# Antibody variants against a gamma-butyrobetaine hydroxylase-like domain protein

The target was the gamma-butyrobetaine hydroxylase-like N-terminal domain-containing protein from Verrucomicrobiota.

Target sequence: MAVSLTQATVIGNELAVSFSDGEELYLPLPTLRRACPCAACQGEPDALGRVLRPVVELGAKAFDLVKIEPIGGYAIQIGWADGHSTGLFSFDYLRRLALIGG

Starting antibody Fv, numbered sequentially along each chain: VH: EVQLVQSGAEVKKPGESLKISCKGSGYTFTKSKMGWVRQMPGKGLEWMGDINVKYSYTTYSEKFKVQVTISADKSISTAYLQWSSLKASDTAMYYCARTTYSLKNGKIIEDYYWGQGTLVTVSS VL: DIVMTQTPLSLSVTPGQPASISCRSSQSLVNSVRGNGLHWYLQKPGQSPQLLIYKISDRASGVPDRFSGSGSGTDFTLKISRVEAEDVGVYYCSQSFRGPTTFGQGTKVEIK

Computed backbone of the complex, before any changes:
């Protein structure tokens, strides 16, 4: 049985997430923003196969989560107050981030 | 039963260091945040910062960010508040406060417990 | 930082009568993605604070139903339907909606 998202909400400076297997995650908003998996944040390989990560200066609005949208039963899309909304955080990725800590 | 037991009262001189403690029991220490709150004599409550024990992630009020260090030792279920150099203006009651969240039945259930307080007096 | 402003700062109440304490935030505490982070605490004389109401209106475990919370946006109210002697102390509102956590100035409740 695939694990599904049961709740996602922001409490203070953390995203609180629960899943159908009873697991709950509490992820700091700065951790989520800095780990955004989209190509704009992580970079793409160049013609030589090297991944060139962009240098991005993030203001306070980059860490203010304003939208959470479940996607396809496997991920959430997070929107930030700076207008960035291209990150798809899979449930597996969220769990990996929670293991690393902040 | 959840209990937060703080270390005893301290009398110190300006310039001395200090580390006070808050030991939690009756719950899984790593499944909560531990906060520190200052109450100056005759004044209200001021949040100083907290630590998410599971992730070792600390958050500070800007007022206290460079003045104190918050830490925890998971092996003995204890959180700490620490000064490297005390000032007379640090004279206050200091509380630890446990905060936890449970997302049961689609609801956020918050659970708050406070320690008994540690009186810190800094005078020459 | 979100500033929390309480009124009145002091309240003297005849036993058995109602009391009402107001808390106003400098920013709205309502948001589609954030949990309601408005709480009420009571600090009885000589004691540490204790939680009364969380998330605007939910009573903490063991808190009598004479305590109720309400409000939205920037305006919040704690009501005590019938004040009893053990309700004496200082009441604080606080917000954990957006960091850092902040408290109101406190409202001292006395029996007259």
């Amino acid at each position: 049985m695939a694990v599904s998202l049961t709740q996602a909400t922001v409490i203070g400076n953390e995203l609180a997430v629960s899943f159908s297997d009873g697991e709950e995650l509490y992820l700091p908003l700065p951790t989520l923003r800095r780990a955004c998996p989209c190509a704009a944040c992580q970079g793409e390989p160049d013609a030589l196969g090297r991944v060139l990560r962009p240098v991005v200066e993030l203001g306070a609005k980059a860490f203010d989560l304003v939208k959470i949208e479940p996607i396809g039963g496997y991920a959430i899309q997070i929107g930030w107050a700076d207008g960035h909304s291209t990150g798809l955080f899979s449930f597996d990725y969220l769990r990996r981030l929670a293991l690393i800590g902040g | 039963e959840v209990q937060l037991v703080q270390s005893g009262a301290e009398v110190k001189k300006p310039g001395e260091s200090l580390k006070i403690s808050c030991k939690g029991s009756g719950y899984t220490f790593t499944k909560s945040k531990m906060g520190w709150v200052r109450q100056m004599p005759g004044k209200g409550l001021e949040w100083m910062g907290d630590i998410n024990v599971k992730y070792s992630y600390t958050t500070y009020s800007e007022k206290f960010k460079v003045q104190v260090t918050i830490s925890a030792d998971k092996s003995i279920s204890t959180a700490y508040l620490q000064w490297s150099s005390l000032k007379a203006s640090d004279t206050a009651m200091y509380y630890c406060a446990r905060t936890t969240y449970s997302l049961k039945n689609g609801k956020i259930i918050e659970d708050y417990y406070w320690g008994q307080g540690t009186l810190v007096t800094v005078s020459s | 930082d979100i500033v929390m402003t309480q009124t009145p700062l002091s309240l003297s109440v005849t036993p058995g009568q109602p009391a009402s304490i107001s808390c106003r935030s400098s920013q709205s505490l309502v948001n589609s993605v954030r949990g309601n982070g408005l709480h009420w605490y009571l600090q009885k004389p000589g004691q540490s604070p204790q939680l009364l109401i969380y998330k605007i209106s939910d009573r903490a475990s063991g808190v009598p139903d004479r305590f109720s919370g309400s409000g939205s946006g920037t305006d919040f109210t704690l009501k005590i339907s019938r004040v009893e002697a053990e309700d004496v102390g200082v009441y604080y509102c606080s917000q954990s909606f957006r960091g850092p956590t902040t408290f109101g100035q406190g409202t001292k409740v006395e029996i007259k």

All structures and binding effects described here were predicted by computation, and none was measured.

## 1. Heavy E110A

With heavy E110A in CDR-H3, predicted affinity was about unchanged. Heavy Glu110 had only grazed target Ile11, and alanine made no consistent contact, so there was apparently little to lose. The starting design remained the template for the next variant.

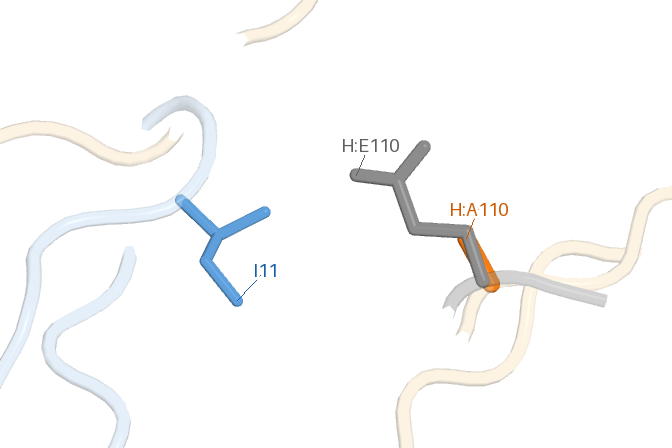
Heavy E110A near target Ile11, with the old side chain in gray, the new one in orange and the target in blue. In every panel, a dashed line is a polar contact in that particular model; the text follows the consensus of the predictions, so the two can differ.

## 2. Heavy Y57N and Y101N, light R98Q

Combining heavy Y57N and Y101N with light R98Q decreased predicted affinity. In the template, heavy Tyr57 rested on target Pro28, heavy Tyr101 lay against target Ile11 and Tyr26, and light Arg98 formed a salt bridge with target Asp64. The variant could not be placed reliably on the target, so its contacts are unknown. Losing both rings and a charge is a plausible cause, and the template was kept.

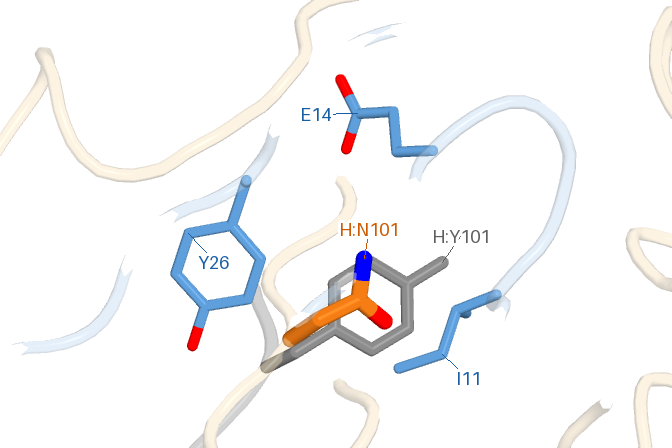
Heavy Y101N with target Ile11, Glu14 and Tyr26.

## 3. Heavy Y55F

The CDR-H2 mutation heavy Y55F increased predicted affinity. Tyrosine had contacted target Ala98 and Gly101, with a backbone hydrogen bond to target Gly102. Phenylalanine gave up that bond but additionally reached target Leu27, Pro28, Thr31 and Leu97. Nearby, heavy Asn52 gained contact with target Pro28, and heavy Lys54 with target Ala98.

Burying a hydroxyl without a partner is costly, so removing it probably let the ring settle into this largely nonpolar patch. This variant became the template.

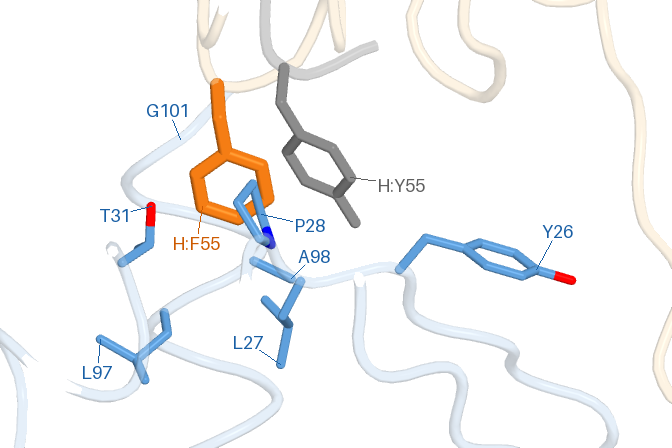
Heavy Y55F among target Leu27, Pro28, Thr31, Leu97, Ala98 and Gly101.

## 4. Light R34Y and G35D

The variant carrying light R34Y and G35D in CDR-L1 ranked lower and was set aside. Light Arg34 had formed a salt bridge with target Asp64 and a hydrogen bond to the backbone of target Gly12. Tyrosine instead hydrogen-bonded to target Asp64 and the Leu65 backbone. Light Asp35 lacked glycine's backbone bond to target Thr9, and some packing elsewhere disappeared. Either mutation could be responsible, and together they made the loop more negative near an acidic target residue.

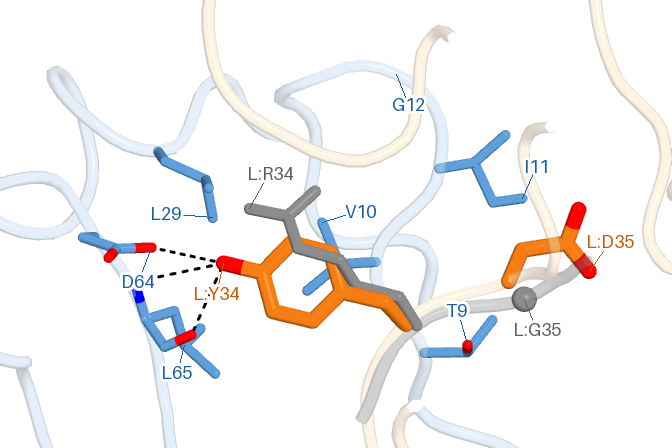
Light R34Y and G35D with target Thr9, Val10, Gly12, Asp64 and Leu65.

## 5. Light G35A

Light G35A left predicted affinity about where it was. Alanine preserved glycine's backbone hydrogen bonds to target Thr9 and Val10, which suggests room for a methyl group beside this strand. Heavy Lys54 and Leu103 lost some packing at no evident cost. The template did not change.

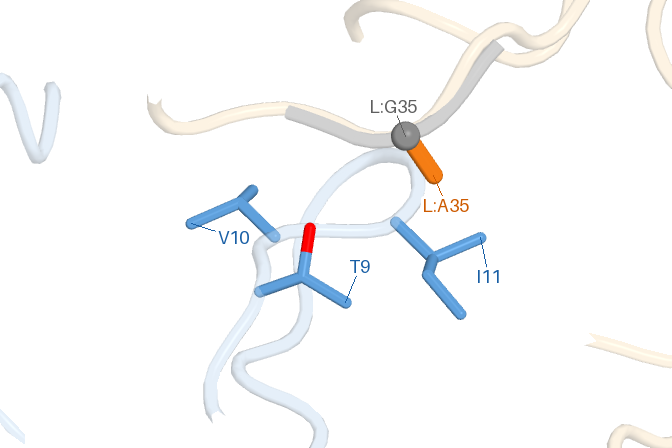
Light G35A beside target Thr9, Val10 and Ile11.

## 6. Heavy L103I, light V33Y and G99H

Predicted affinity was lower with heavy L103I plus light V33Y and G99H. Heavy Ile103 still covered target Ala16, Val17, Ser18 and Glu24 but no longer reached target Gln7. Light Tyr33 kept its backbone bonds while losing target Leu65, and light His99 stayed as peripheral as glycine. Heavy Phe55 also lost target Leu97. Isoleucine branches closer to the backbone than leucine and may fit these strands less well, though its effect was not isolated. None of the mutations was kept.

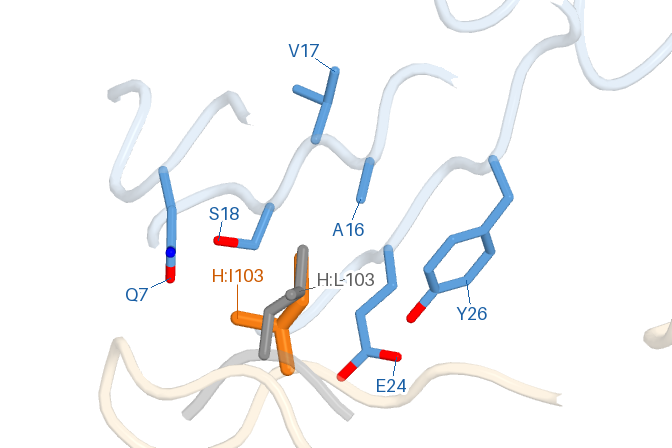
Heavy L103I with target Gln7, Ala16, Val17, Ser18 and Glu24.

## 7. Heavy K54H and F55S

Pairing heavy K54H with F55S decreased predicted affinity sharply. Heavy Lys54 had hydrogen-bonded to the backbone of target Ala98 and lain along the target's C-terminal end, whereas histidine found no lasting contact. Of the broad patch under heavy Phe55, serine touched only target Gly101. A small polar side chain probably cannot replace the ring, although the lysine's loss may also have mattered. The template was retained.

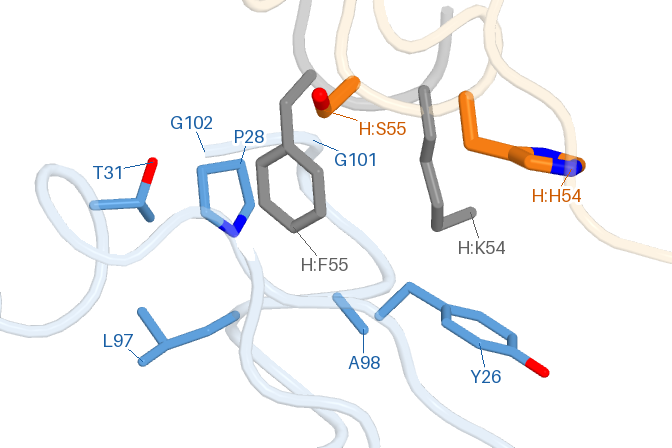
Heavy K54H and F55S with target Pro28, Thr31, Leu97, Ala98, Gly101 and Gly102.

## 8. Heavy N52R

Heavy N52R, in CDR-H2, ranked about level with the template. Asparagine's hydrogen bond to target Glu14 became a salt bridge, and packing shifted from target Pro28 to Tyr26. The cost of desolvating and ordering a long charged side chain may have offset the new attraction. The variant was not adopted.

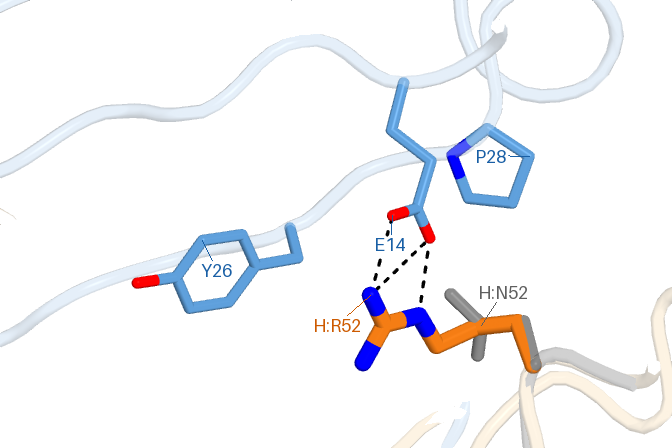
Heavy N52R with target Glu14, Tyr26 and Pro28.

## 9. Light G35S and P100V

Predicted affinity was higher with light G35S and P100V. The contacts do not explain why. Light Ser35 kept the backbone bond to target Val10 but lost the one to target Thr9, and light position 100, in CDR-L3, had no persistent contact before or after. Light Ser96 also lost its backbone bond to target Gly12, and heavy Phe55 its contact with target Leu97.

Replacing proline might have eased the loop's conformation, but neither mutation can be credited alone. Both entered the template.

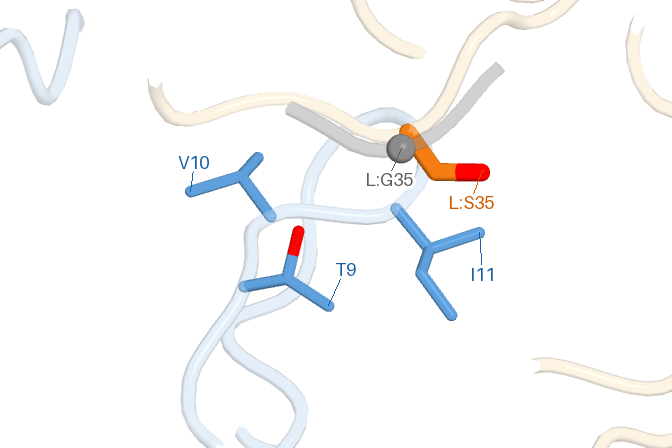
Light G35S beside target Thr9, Val10 and Ile11.

## 10. Light S96D

Introducing light S96D in CDR-L3 made little difference to predicted affinity. Serine and aspartate each only brushed target Gly12, so the added charge seemingly had no target partner to attract or repel. The template stayed the same.

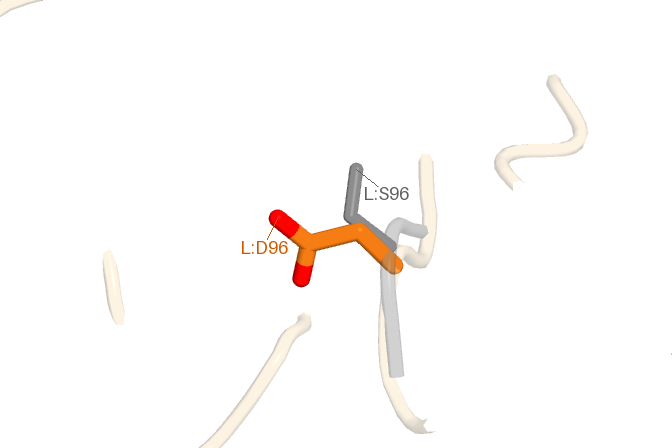
Light S96D, with no target residue close enough to be drawn.

## 11. Heavy S102W and K107E

Heavy S102W and K107E together ranked lower and were dropped. Both CDR-H3 positions sat at the rim before and after, with heavy 102 near target Glu24 and Tyr26 and heavy 107 near target Gln7. Heavy Phe55 lost a contact with target Gly102, but the contacts offer little explanation. Added bulk or the charge reversal may have disturbed the loop itself.

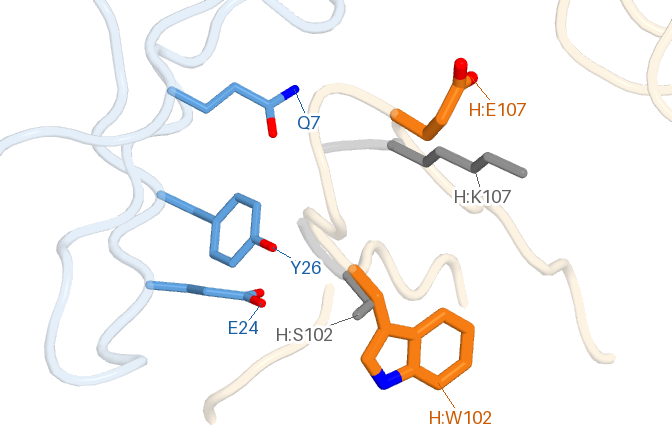
Heavy S102W and K107E near target Gln7, Glu24 and Tyr26.

## 12. Heavy F55L, Y57G and E110D

With heavy F55L, Y57G and E110D, predicted affinity was far lower. Heavy Leu55 retained target Pro28 and Gly101 but lost target Leu27, Thr31 and Gly102. Glycine removed the packing of heavy Tyr57 against target Pro28 and Pro30, while heavy Asp110 gave up only a marginal contact. Aromatic rings stack well on prolines, so the CDR-H2 mutations are the likelier causes, in unknown proportions. The template was kept.

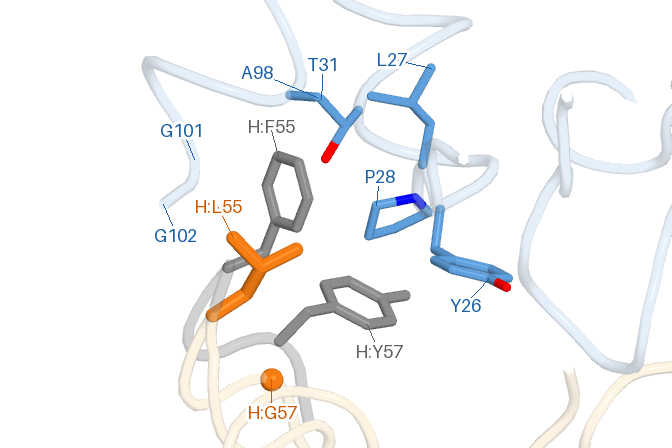
Heavy F55L and Y57G with target Leu27, Pro28, Thr31, Gly101 and Gly102.

## 13. Light V33Y and R98L

The combination of light V33Y and R98L ranked about the same as the template and did not replace it. Light Tyr33 preserved the backbone bonds to target Thr9 and Val10 and the packing on target Val66, Lys67 and Ile68, though not Leu65. Light Leu98 could not form arginine's salt bridge with target Asp64, while heavy Phe55 regained target Leu97. That bridge appears dispensable in this setting, perhaps because light Arg34 pairs with the same aspartate.

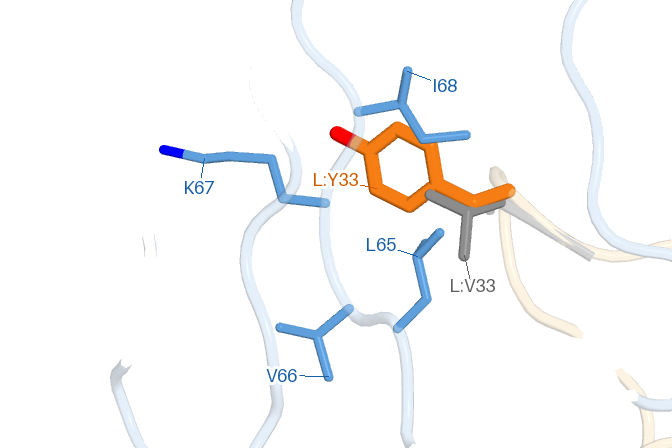
Light V33Y with target Leu65, Val66, Lys67 and Ile68.

## 14. Heavy I108N, light G99E

Predicted affinity decreased when heavy I108N was combined with light G99E. Heavy Ile108 in CDR-H3 had pressed against target Thr9 and Ile11, which asparagine only skimmed. Light Glu99 gained packing against target Asn13, and heavy Phe55 lost target Gly102. Reduced nonpolar cover over the strand is a reasonable explanation, although the glutamate may share responsibility. Neither mutation was carried forward.

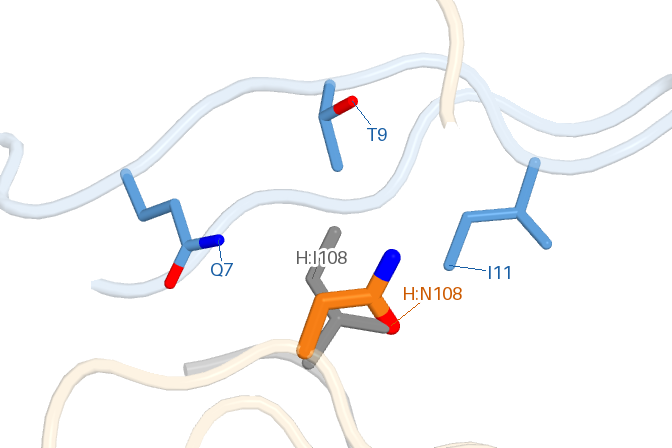
Heavy I108N with target Gln7, Thr9 and Ile11.

## 15. Heavy Y101T and K104N

The variant with heavy Y101T and K104N ranked lower, leaving the template in place. Heavy Thr101 still touched target Tyr26 and kept its backbone bond to it, but no longer reached target Ile11. Heavy Ile108 also lost target Thr9, while heavy position 104 remained at the fringe near target Glu24. The likeliest cost was removing a ring large enough to span target Ile11 and Tyr26.

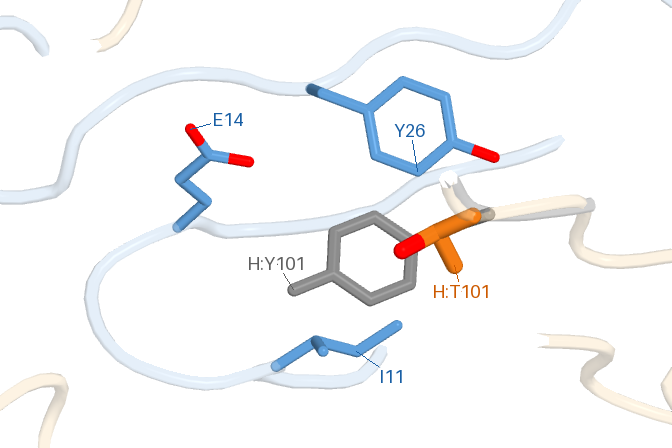
Heavy Y101T with target Ile11, Glu14 and Tyr26.

## 16. Heavy Y101F, light V33T

Predicted affinity held roughly steady with heavy Y101F and light V33T. Heavy Phe101 reproduced tyrosine's contacts with target Ile11 and Tyr26, suggesting that the ring matters more than its hydroxyl. Light Thr33 lost the packing along target Leu65 to Ile68 but kept its backbone bonds to target Thr9 and Val10, which may be this position's main contribution. The template was unchanged.

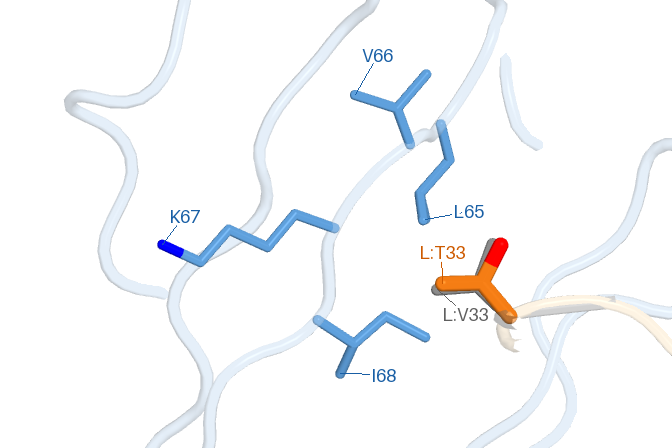
Light V33T with target Leu65, Val66, Lys67 and Ile68.

## 17. Heavy N52S

On its own, heavy N52S decreased predicted affinity. Serine still hydrogen-bonded to target Glu14 but lacked asparagine's contact with target Pro28. Heavy Lys33 also lost target Glu14, and heavy Phe55 lost target Gly102. Serine may be too short to fill this space, and unlike arginine it offers no charge in return. The mutation was discarded.

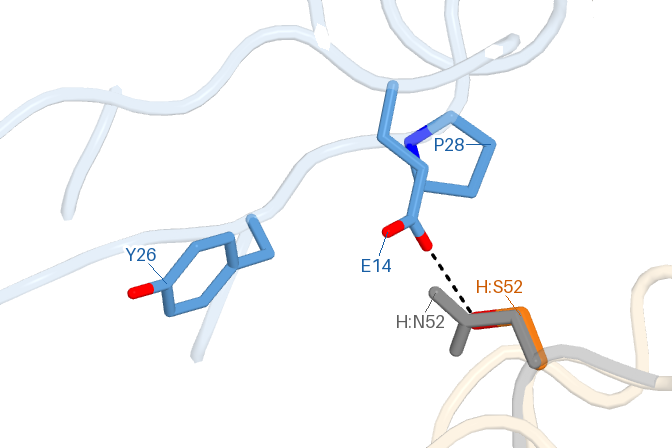
Heavy N52S with target Glu14, Tyr26 and Pro28.

## 18. Heavy N52R, light S35A and S96D

Heavy N52R with light S35A and S96D ranked higher, and all three were kept. Heavy Arg52 traded asparagine's hydrogen bond to target Glu14 and contact with target Pro28 for a salt bridge to that glutamate. Light Ala35 maintained the backbone bond to target Val10, and light Asp96 remained marginal. Heavy Phe55 gained target Ala98 while losing target Thr31.

Each of these new residues had been about neutral when introduced singly into an earlier template. Small effects may have added up or depended on the background, and the contacts do not settle which.

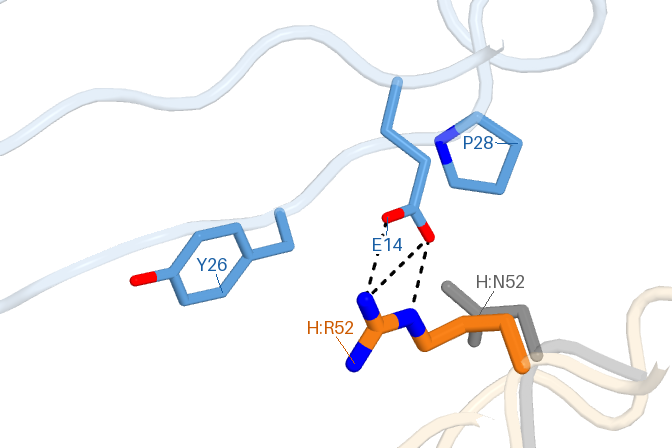
Heavy N52R beside target Glu14, Tyr26 and Pro28.

## The final design

Variant 18 was the best overall, with far higher predicted affinity than the starting design. It differed from the start by heavy N52R and Y55F and by light G35A, S96D and P100V.

Final sequence: VH: EVQLVQSGAEVKKPGESLKISCKGSGYTFTKSKMGWVRQMPGKGLEWMGDIRVKFSYTTYSEKFKVQVTISADKSISTAYLQWSSLKASDTAMYYCARTTYSLKNGKIIEDYYWGQGTLVTVSS VL: DIVMTQTPLSLSVTPGQPASISCRSSQSLVNSVRANGLHWYLQKPGQSPQLLIYKISDRASGVPDRFSGSGSGTDFTLKISRVEAEDVGVYYCSQDFRGVTTFGQGTKVEIK

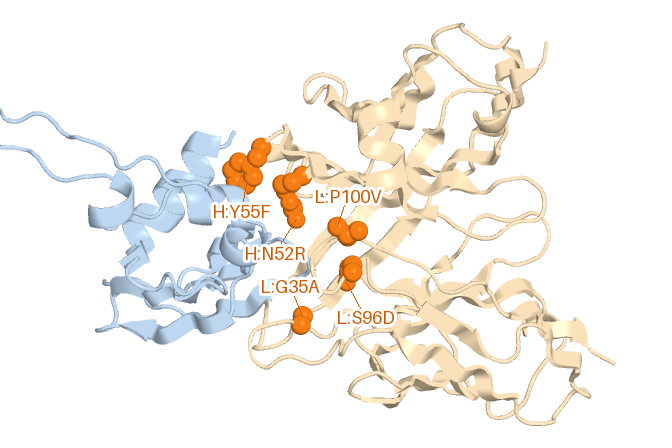
The whole final complex, with the target in pale blue, the binder in pale orange and side chains that differ from the start as orange spheres.

## What this target wants from a binder

The predictions most clearly favored phenylalanine at heavy 55, covering the patch around target Leu27, Pro28, Ala98 and Gly101. Tyrosine ranked lower there, and both of the largest decreases involved removing this ring along with other mutations. Beside it, the favored design had tyrosine at heavy 57 against the target prolines and lysine at heavy 54 bonded to the backbone of target Ala98. At heavy 52, arginine or asparagine suited target Glu14 better than serine did.

Over the target's strands, the predictions favored an aromatic ring at heavy 101, leucine at heavy 103 and isoleucine at heavy 108, although this evidence came from combined mutations.

In the light chain, they favored backbone hydrogen bonds from positions 33 and 35 to the strand at target Thr9 and Val10. Light 33 tolerated varied side chains, while light 35 fared well with small uncharged ones. Arginine at light 34 paired with target Asp64, and the one at light 98 appeared replaceable. Light Asp96 and Val100 accompanied gains without a clear interface role.

The predictions argued against shrinking the heavy-chain aromatic residues, replacing nonpolar heavy-chain contacts with small polar side chains, and removing light Arg34 while placing an acid beside it.